# Substitutions in a minibinder against an Okeania DUF4351 protein

The target, a DUF4351 domain-containing protein from unclassified Okeania, possibly a single domain of it: MSPEELEIVENRGIAMQDERGRIAYAEEQGEARGEAKGRLNQAIALVKLLIIQRFGEVSEDISSQIEGLPLADVEDLVKAFLSFNSLQDLESWLQERLI

The starting binder, of 89 residues: NKKKKKGGGGGDEEAEELLELMLELLVALIRSAVDGDDFPVRRFIRRLAGRADPDIREKLRRVHRMAVEDGDPRAAVKLLLEIMLALAQ

The two are predicted to dock like this:
């Protein structure tokens, strides 16, 4: 097993133990019925990867706000992302969208 | 537009152009993962490869393989972000 494969497992497996059952269930439901929900969930997951890689873990409150965005706003978040200097900038951006 | 660098140097404008194209590629990767349409991804990578230095070009080829051939857009997005952050910071 390469060091890169071990790194991927550490980043996902250790931090997400309680999410394993929920992720498997969500994948089955997304494939079975919800193409629109599946598409949005994939976009949200990718945006969270961007945020975590640059700023680290986000609070559940921020995570929930991101999950509430429509796809177009998720794409706009990606375009604005590099202009953020801190999580506070992300929070302000999100608050503007939820109002 | 505030600095009026359009007619002078090429280095600073070139880096901004690369980052803008990489942002468009990042959006295209996310949309490809959602819609399954990889045509914009190939177009943006082709444009970026013509402008990037050899090290970045090799990494962009890897992004393309991850997204298109391997069907692993999460890995492609992570690598592209690493490239963009290195260029921006």
């Amino acid at each position: 097993m390469s060091p890169e494969e071990l790194e991927i497992v550490e980043n996902r497996g250790i931090a997400m133990q309680d999410e394993r059952g929920r992720i498997a269930y969500a994948e089955e439901q997304g494939e079975a019925r919800g193409e629109a929900k599946g598409r949005l969930n994939q976009a949200i997951a990718l945006v969270k990867l961007l945020i975590i890689q640059r700023f680290g873990e986000v609070s559940e409150d921020i995570s929930s706000q991101i999950e509430g965005l429509p796809l177009a706003d998720v794409e706009d978040l990606v375009k604005a992302f590099l202009s953020f200097n801190s999580l506070q900038d992300l929070e302000s951006w999100l608050q503007e969208r939820l109002i | 537009n505030k600095k009026k660098k359009k007619g002078g140097g090429g280095g600073d404008e070139e880096a901004e152009e690369l980052l803008e194209l990489m942002l468009e590629l990042l959006v295209a990767l996310i949309r490809s993962a959602v819609d399954g349409d990889d045509f914009p991804v190939r177009r943006f990578i082709r444009r970026l490869a013509g402008r990037a230095d050899p090290d970045i070009r090799e990494k962009l080829r890897r992004v393309h393989r991850m997204a298109v051939e391997d069907g692993d857009p999460r890995a492609a997005v992570k690598l592209l972000l690493e490239i963009m952050l290195a260029l921006a910071q």

The target site comprises two largely helical stretches, R39 to R54 and L71 to L82, and the loop residue F84. It combines hydrophobic side chains such as L46, L50 and V78 with polar ones such as Q53, E75 and K79. All structures and outcomes here are computed, not measured. Each round modifies the best design so far, called the template, and is compared with it.

## Round 1: L81V

According to the structural model, L81V decreases binding. It shortens a hydrophobic side chain in binder helix 4, but neither the starting design nor the variant is placed reliably on the target, so the comparison is uncertain. The template stays.

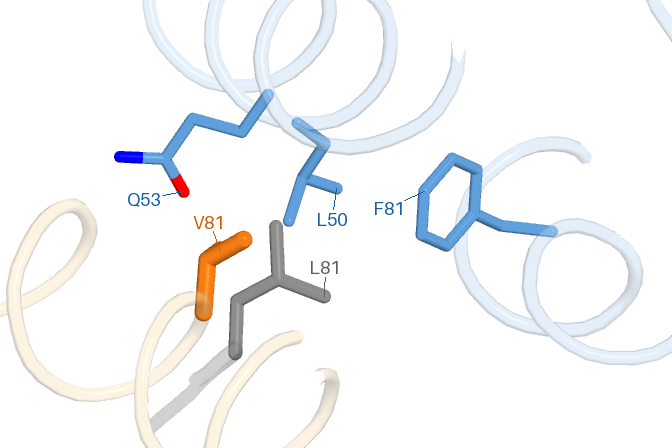
L81V near target L50, Q53 and F81, with the old side chain gray, the new one orange and target residues blue. These views use one predicted model apiece and draw its polar contacts as dashes; the discussion ignores those that don't recur across predictions.

## Round 2: V34M and E82F

The binder is modified through V34M and E82F, and its predicted affinity falls. Helix 1 gains a longer side chain and helix 4 trades an acid for an aromatic ring. Docking remains too uncertain to offer an explanation, and both are dropped.

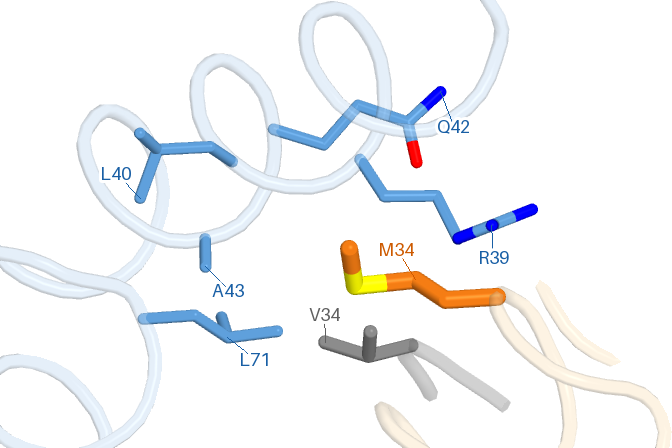
V34M with target R39, L40, Q42, A43 and L71.

## Round 3: V27E and R74M

Introducing V27E and R74M is expected to lower binding. The pair adds a negative charge to helix 1 and removes a positive one from helix 4, again without a trustworthy complex. Neither is kept.

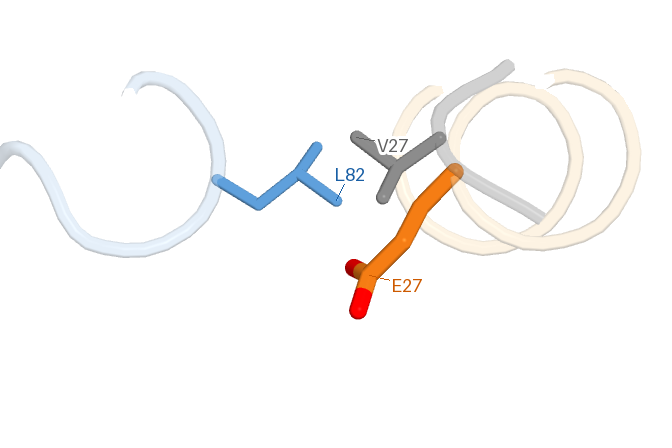
V27E with target L82, the old binder overlaid on the new pose.

## Round 4: L26N and V77I

Carrying L26N and V77I, the binder is predicted to bind less readily. Helix 1 loses a hydrophobic side chain while one in helix 4 grows. Its position on the target is still unresolved, and the starting design remains the template.

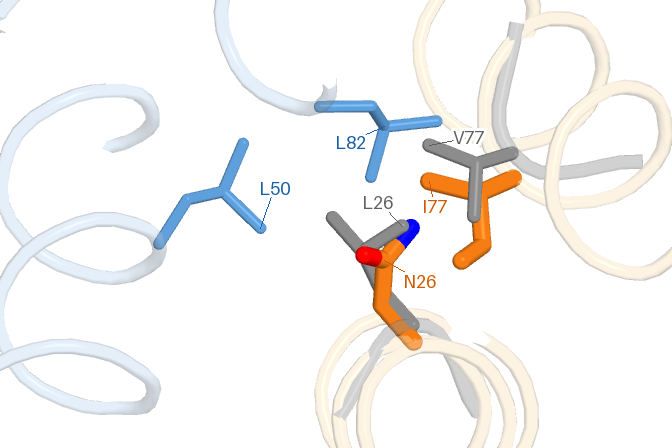
L26N and V77I with target L50 and L82, the old binder overlaid on the new pose.

## Round 5: A88R

With A88R, the modelled grip is far better, and a credible complex appears for the first time. The arginine, at the end of helix 4, rests against target L82 and hydrogen-bonds to its backbone. A long side chain with a donor at its tip can do both, which may outweigh the nearby positive charge of target R54. This variant becomes the template.

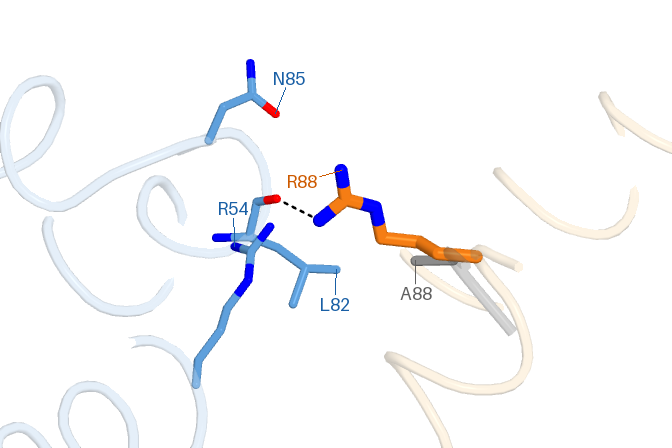
A88R with target R54, L82 and N85, the old binder overlaid on the new pose.

## Round 6: A33P

According to the model, A33P leaves binding essentially unaffected. In helix 1, alanine grazes target Q42 and L46, whereas proline sits against Q42, and binder V34 loses its packing with target R39. Gain and loss may cancel. Alanine stays.

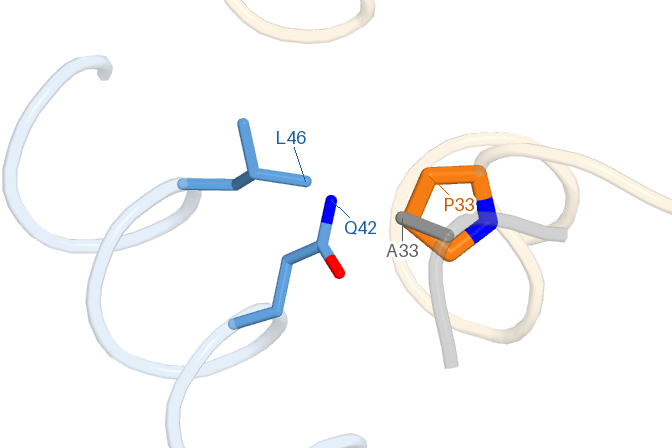
A33P with target Q42 and L46.

## Round 7: K78Q

Through K78Q, predicted affinity rises. Glutamine retains this helix 4 position's packing and backbone hydrogen bond with target Q53 and adds contact with target L49, while binder L26 meets target F81. A neutral amide plausibly lies beside leucine more easily than a charged lysine does. K78Q joins the template.

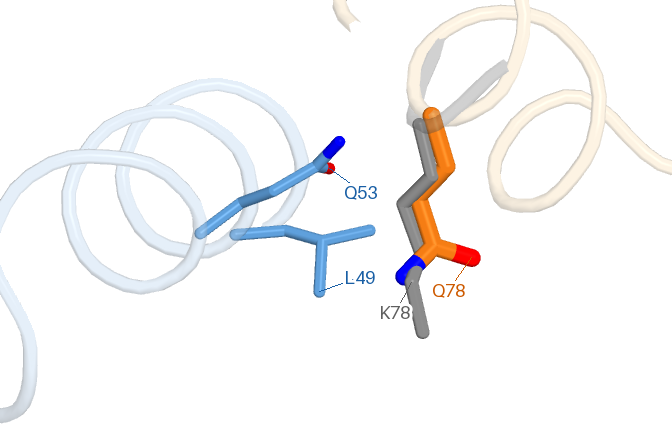
K78Q with target L49 and Q53.

## Round 8: A33V and E82T

Introducing A33V and E82T lowers predicted binding sharply. Valine presses on target Q42 and L46, which alanine only brushed, and threonine hydrogen-bonds to target Q53, which glutamate hardly reached. Binder V77 also meets target L46, but binder L26, I30 and R31 lose packing with target F81, L46 and E75, respectively. Helix 1 may sit less well, though neither substitution can be singled out. The pair is discarded.

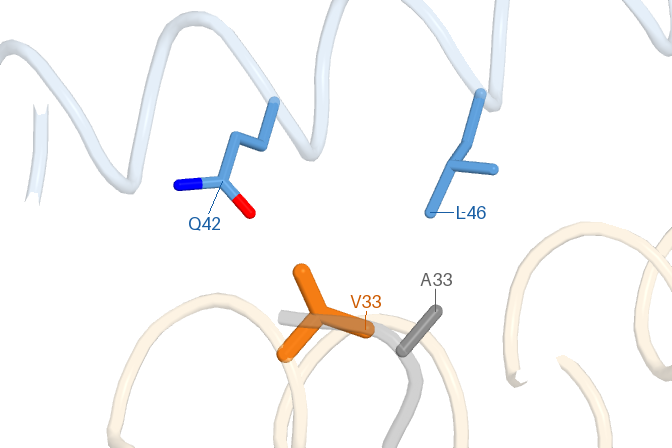
A33V with target Q42 and L46.

## Round 9: R31N and R74K

Bearing R31N and R74K, the binder is expected to bind far less readily and no longer docks convincingly. In the template, binder R31 forms a salt bridge with target E75, and binder R74 lies along target L46 and L49. Asparagine cannot supply the charge, and lysine lacks arginine's broad, flat tip, so either change could be responsible. Both arginines stay.

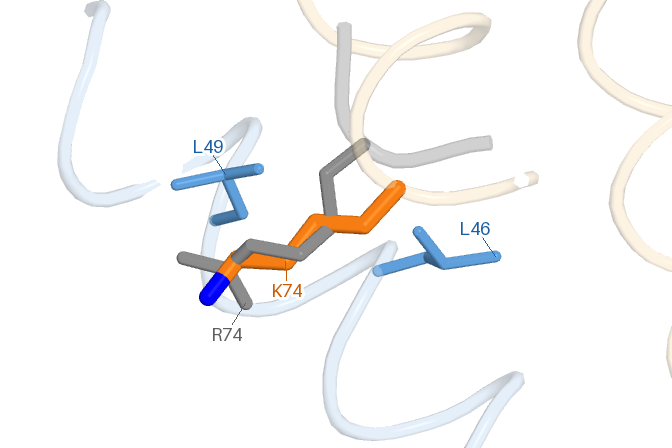
R74K with target L46 and L49.

## Round 10: L23T and A33V

With L23T and A33V, the computed grip improves. Threonine maintains leucine's contact with target K79, and valine again fills in against target Q42 and L46. Binder L19 reaches target L82 and binder R88 hydrogen-bonds to target N85, although binder L26, I30 and R31 each give up some packing.

Both substitutions enter the template. A33V has now accompanied a loss and a gain, which casts suspicion on E82T in round 8 without establishing what valine contributes alone.

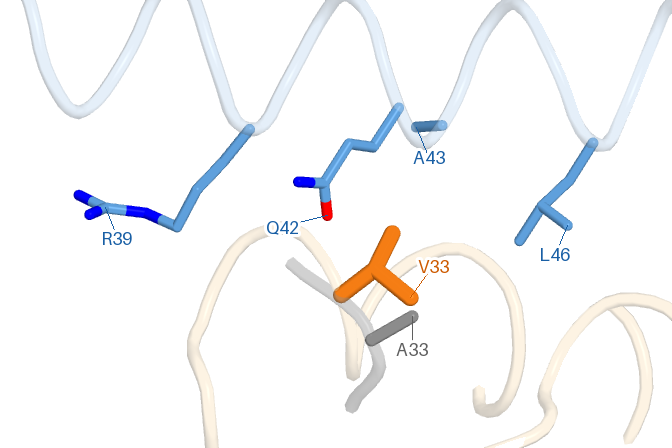
A33V with target R39, Q42, A43 and L46.

## Round 11: V77A

According to the model, V77A decreases binding. Valine in helix 4 contacts target L50, whereas alanine meets L46 instead, and binder I30, V33 and R74 lose packing with target A43, L46 and L49, respectively. Alanine is probably too small to support this hydrophobic cluster. Valine is retained.

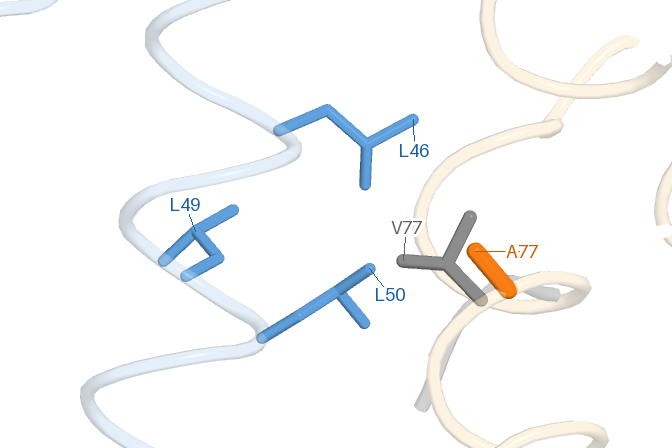
V77A with target L46, L49 and L50.

## Round 12: V27A and L81I

The binder is modified through V27A and L81I, and predicted affinity falls steeply, leaving no dependable complex. Binder V27 had nestled among target E75, V78 and K79, and binder L81 among target L50, Q53 and F81. Lost bulk at the first or altered branching at the second could spoil the fit. The template is unchanged.

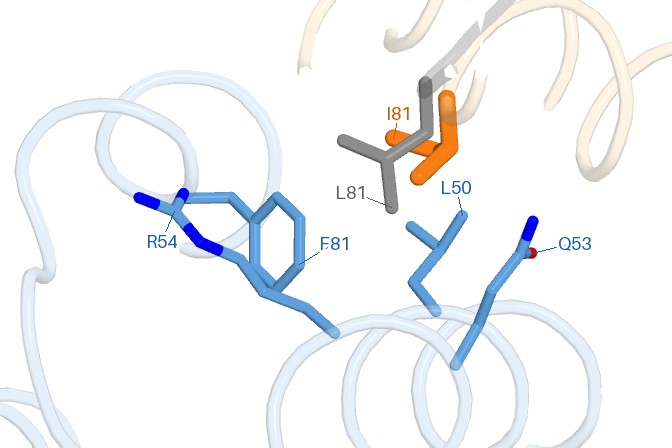
L81I with target L50, Q53, R54 and F81.

## Round 13: E82D

Introducing E82D should leave modelled binding roughly intact. The shorter acid gains a hydrogen bond to target Q53 and binder R31 regains packing with target E75, but binder L19, Q78 and R88 lose contact with target L82, L49 and N85, respectively. As with threonine, a bond to Q53 brings no evident net benefit. Glutamate stays.

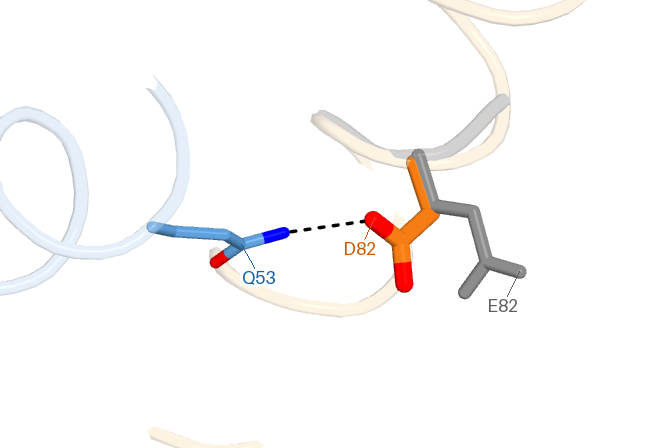
E82D with target Q53.

## Round 14: V77F

Given V77F, the binder is predicted to bind far less readily. The ring spans target L46 and L50, where valine contacted L50, and some packing appears elsewhere. However, binder L19, L26 and R74 part from target L82, L50 and L49, respectively. Together with V77A, this suggests a space suited to a medium-sized side chain, and valine remains.

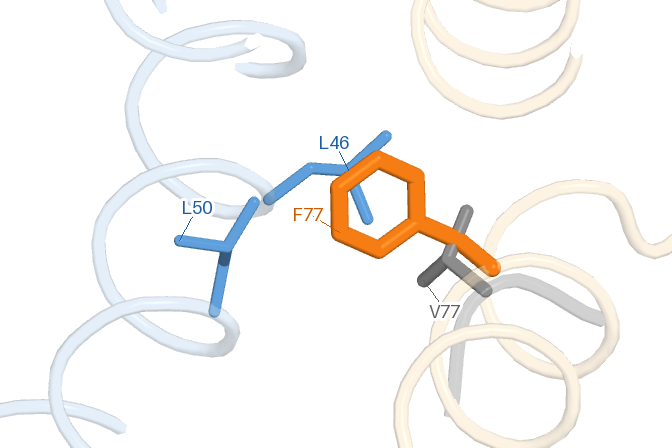
V77F with target L46 and L50, the old binder overlaid on the new pose.

## Round 15: G8A

With G8A, the modelled grip is about the same. Neither residue at this loop position makes lasting contact with the target, and losing the hydrogen bond from binder R88 to target N85 has no apparent cost. The substitution is not adopted.

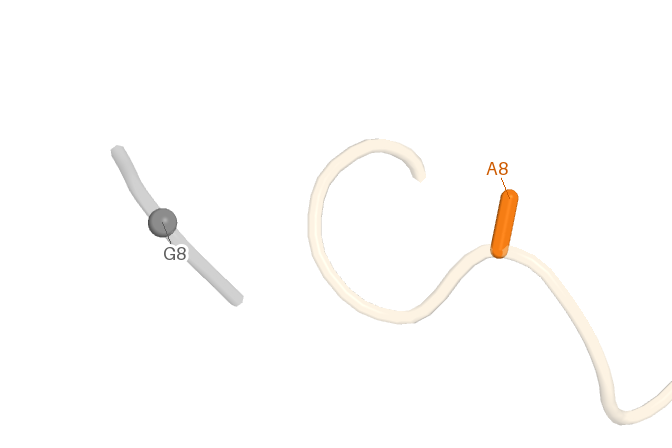
G8A, with the old binder overlaid on the new pose and no target residue near enough to draw.

## Round 16: E24D

According to the model, E24D leaves binding much as it was. This helix 1 position keeps its charge and stays clear of the target, and binder R88 again releases target N85. The template stands.

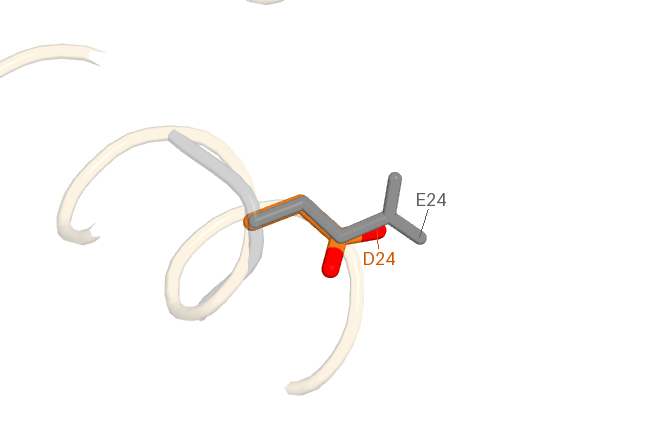
E24D, with no target residue in drawing range.

## Round 17: F44L and V68I

Through F44L and V68I, predicted affinity rises. These positions, in helices 2 and 3, have no persistent target contact before or after, and the bond from binder R88 to target N85 disappears. The contacts therefore do not explain the gain, and better packing within the binder is only a possibility. Both are carried forward.

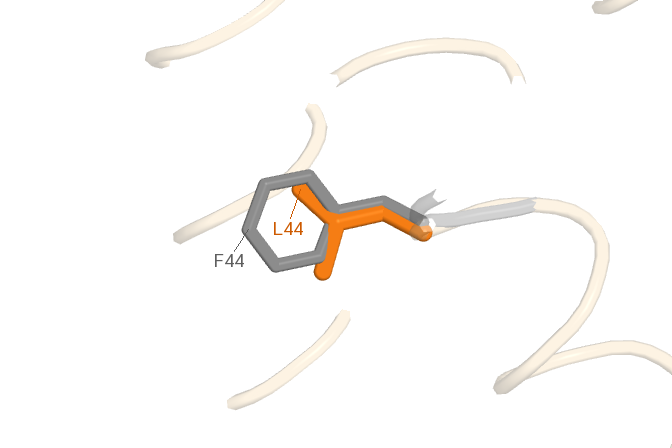
F44L, with no target residue close enough to show.

## Round 18: L26F

Introducing L26F is expected to lower binding greatly. Phenylalanine preserves leucine's contacts with target L50 and V78 and extends to target L82, which binder T23 also meets and binder L19 leaves. Binder R31 gains packing with target E75, and binder Q78 a hydrogen bond to target Q53. These additions do not account for the decline, though the ring may crowd the interface. Leucine stays.

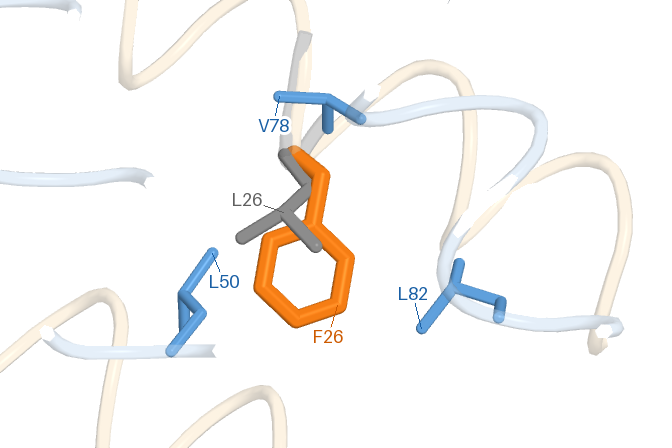
L26F with target L50, V78 and L82.

## Round 19: E82R and R88Y

Carrying E82R and R88Y, the binder is predicted to bind less readily. Like glutamate, arginine at position 82 scarcely reaches target Q53. Tyrosine merely skims target L82 and S83, giving up the packing and backbone hydrogen bond of R88, and binder L19 also leaves target L82. That loss is a likely cause, although the charge reversal may contribute. Neither is kept.

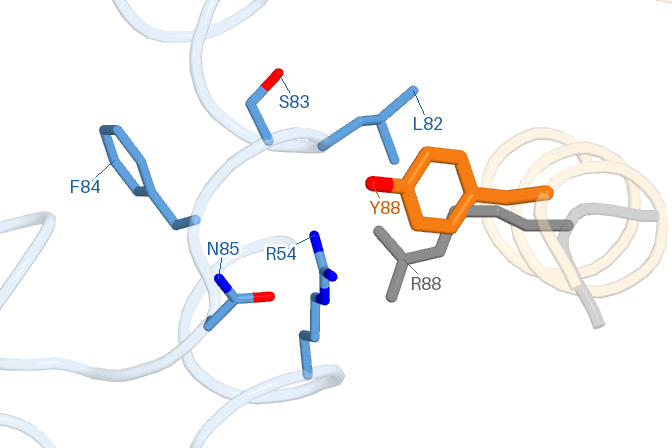
R88Y with target R54, L82, S83, F84 and N85.

## The resulting design

The best design is the template from round 17, carrying L23T, A33V, F44L, V68I, K78Q and A88R. Its predicted binding is far better than at the start, and its interface is modelled with confidence.

Its sequence: NKKKKKGGGGGDEEAEELLELMTELLVALIRSVVDGDDFPVRRLIRRLAGRADPDIREKLRRVHRMAIEDGDPRAAVQLLLEIMLALRQ

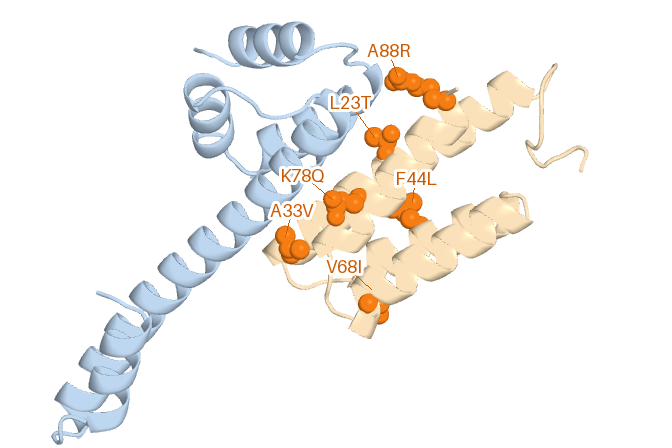
The whole final complex, with the target pale blue, the binder pale orange and side chains that differ from the start as orange spheres.

## What the target asks of a binder

The predictions favor an interface carried by binder helices 1 and 4, with moderately sized aliphatic side chains at its center. Binder L26, V77 and L81 surround target L50, binder V27 meets target V78, and binder I30 and V33 cover target A43 and L46. Binder L19, T23, V34, P73 and L85 extend this surface.

Around the center, they favor polar residues that also pack. The clearest cases are arginine at binder position 88, bonding to the backbone of target L82, and glutamine at 78, beside target L49 and Q53. Binder R31, paired with target E75, and binder R74, lying on target L46 and L49, appear worth preserving, although they were only replaced together in a docked design.

The models disfavor phenylalanine at binder positions 26 and 77, alanine at 77, and the combination of V27A with L81I. An added contact or hydrogen bond is not enough to improve predicted binding, and each substitution is best judged by how the whole interface fits afterwards.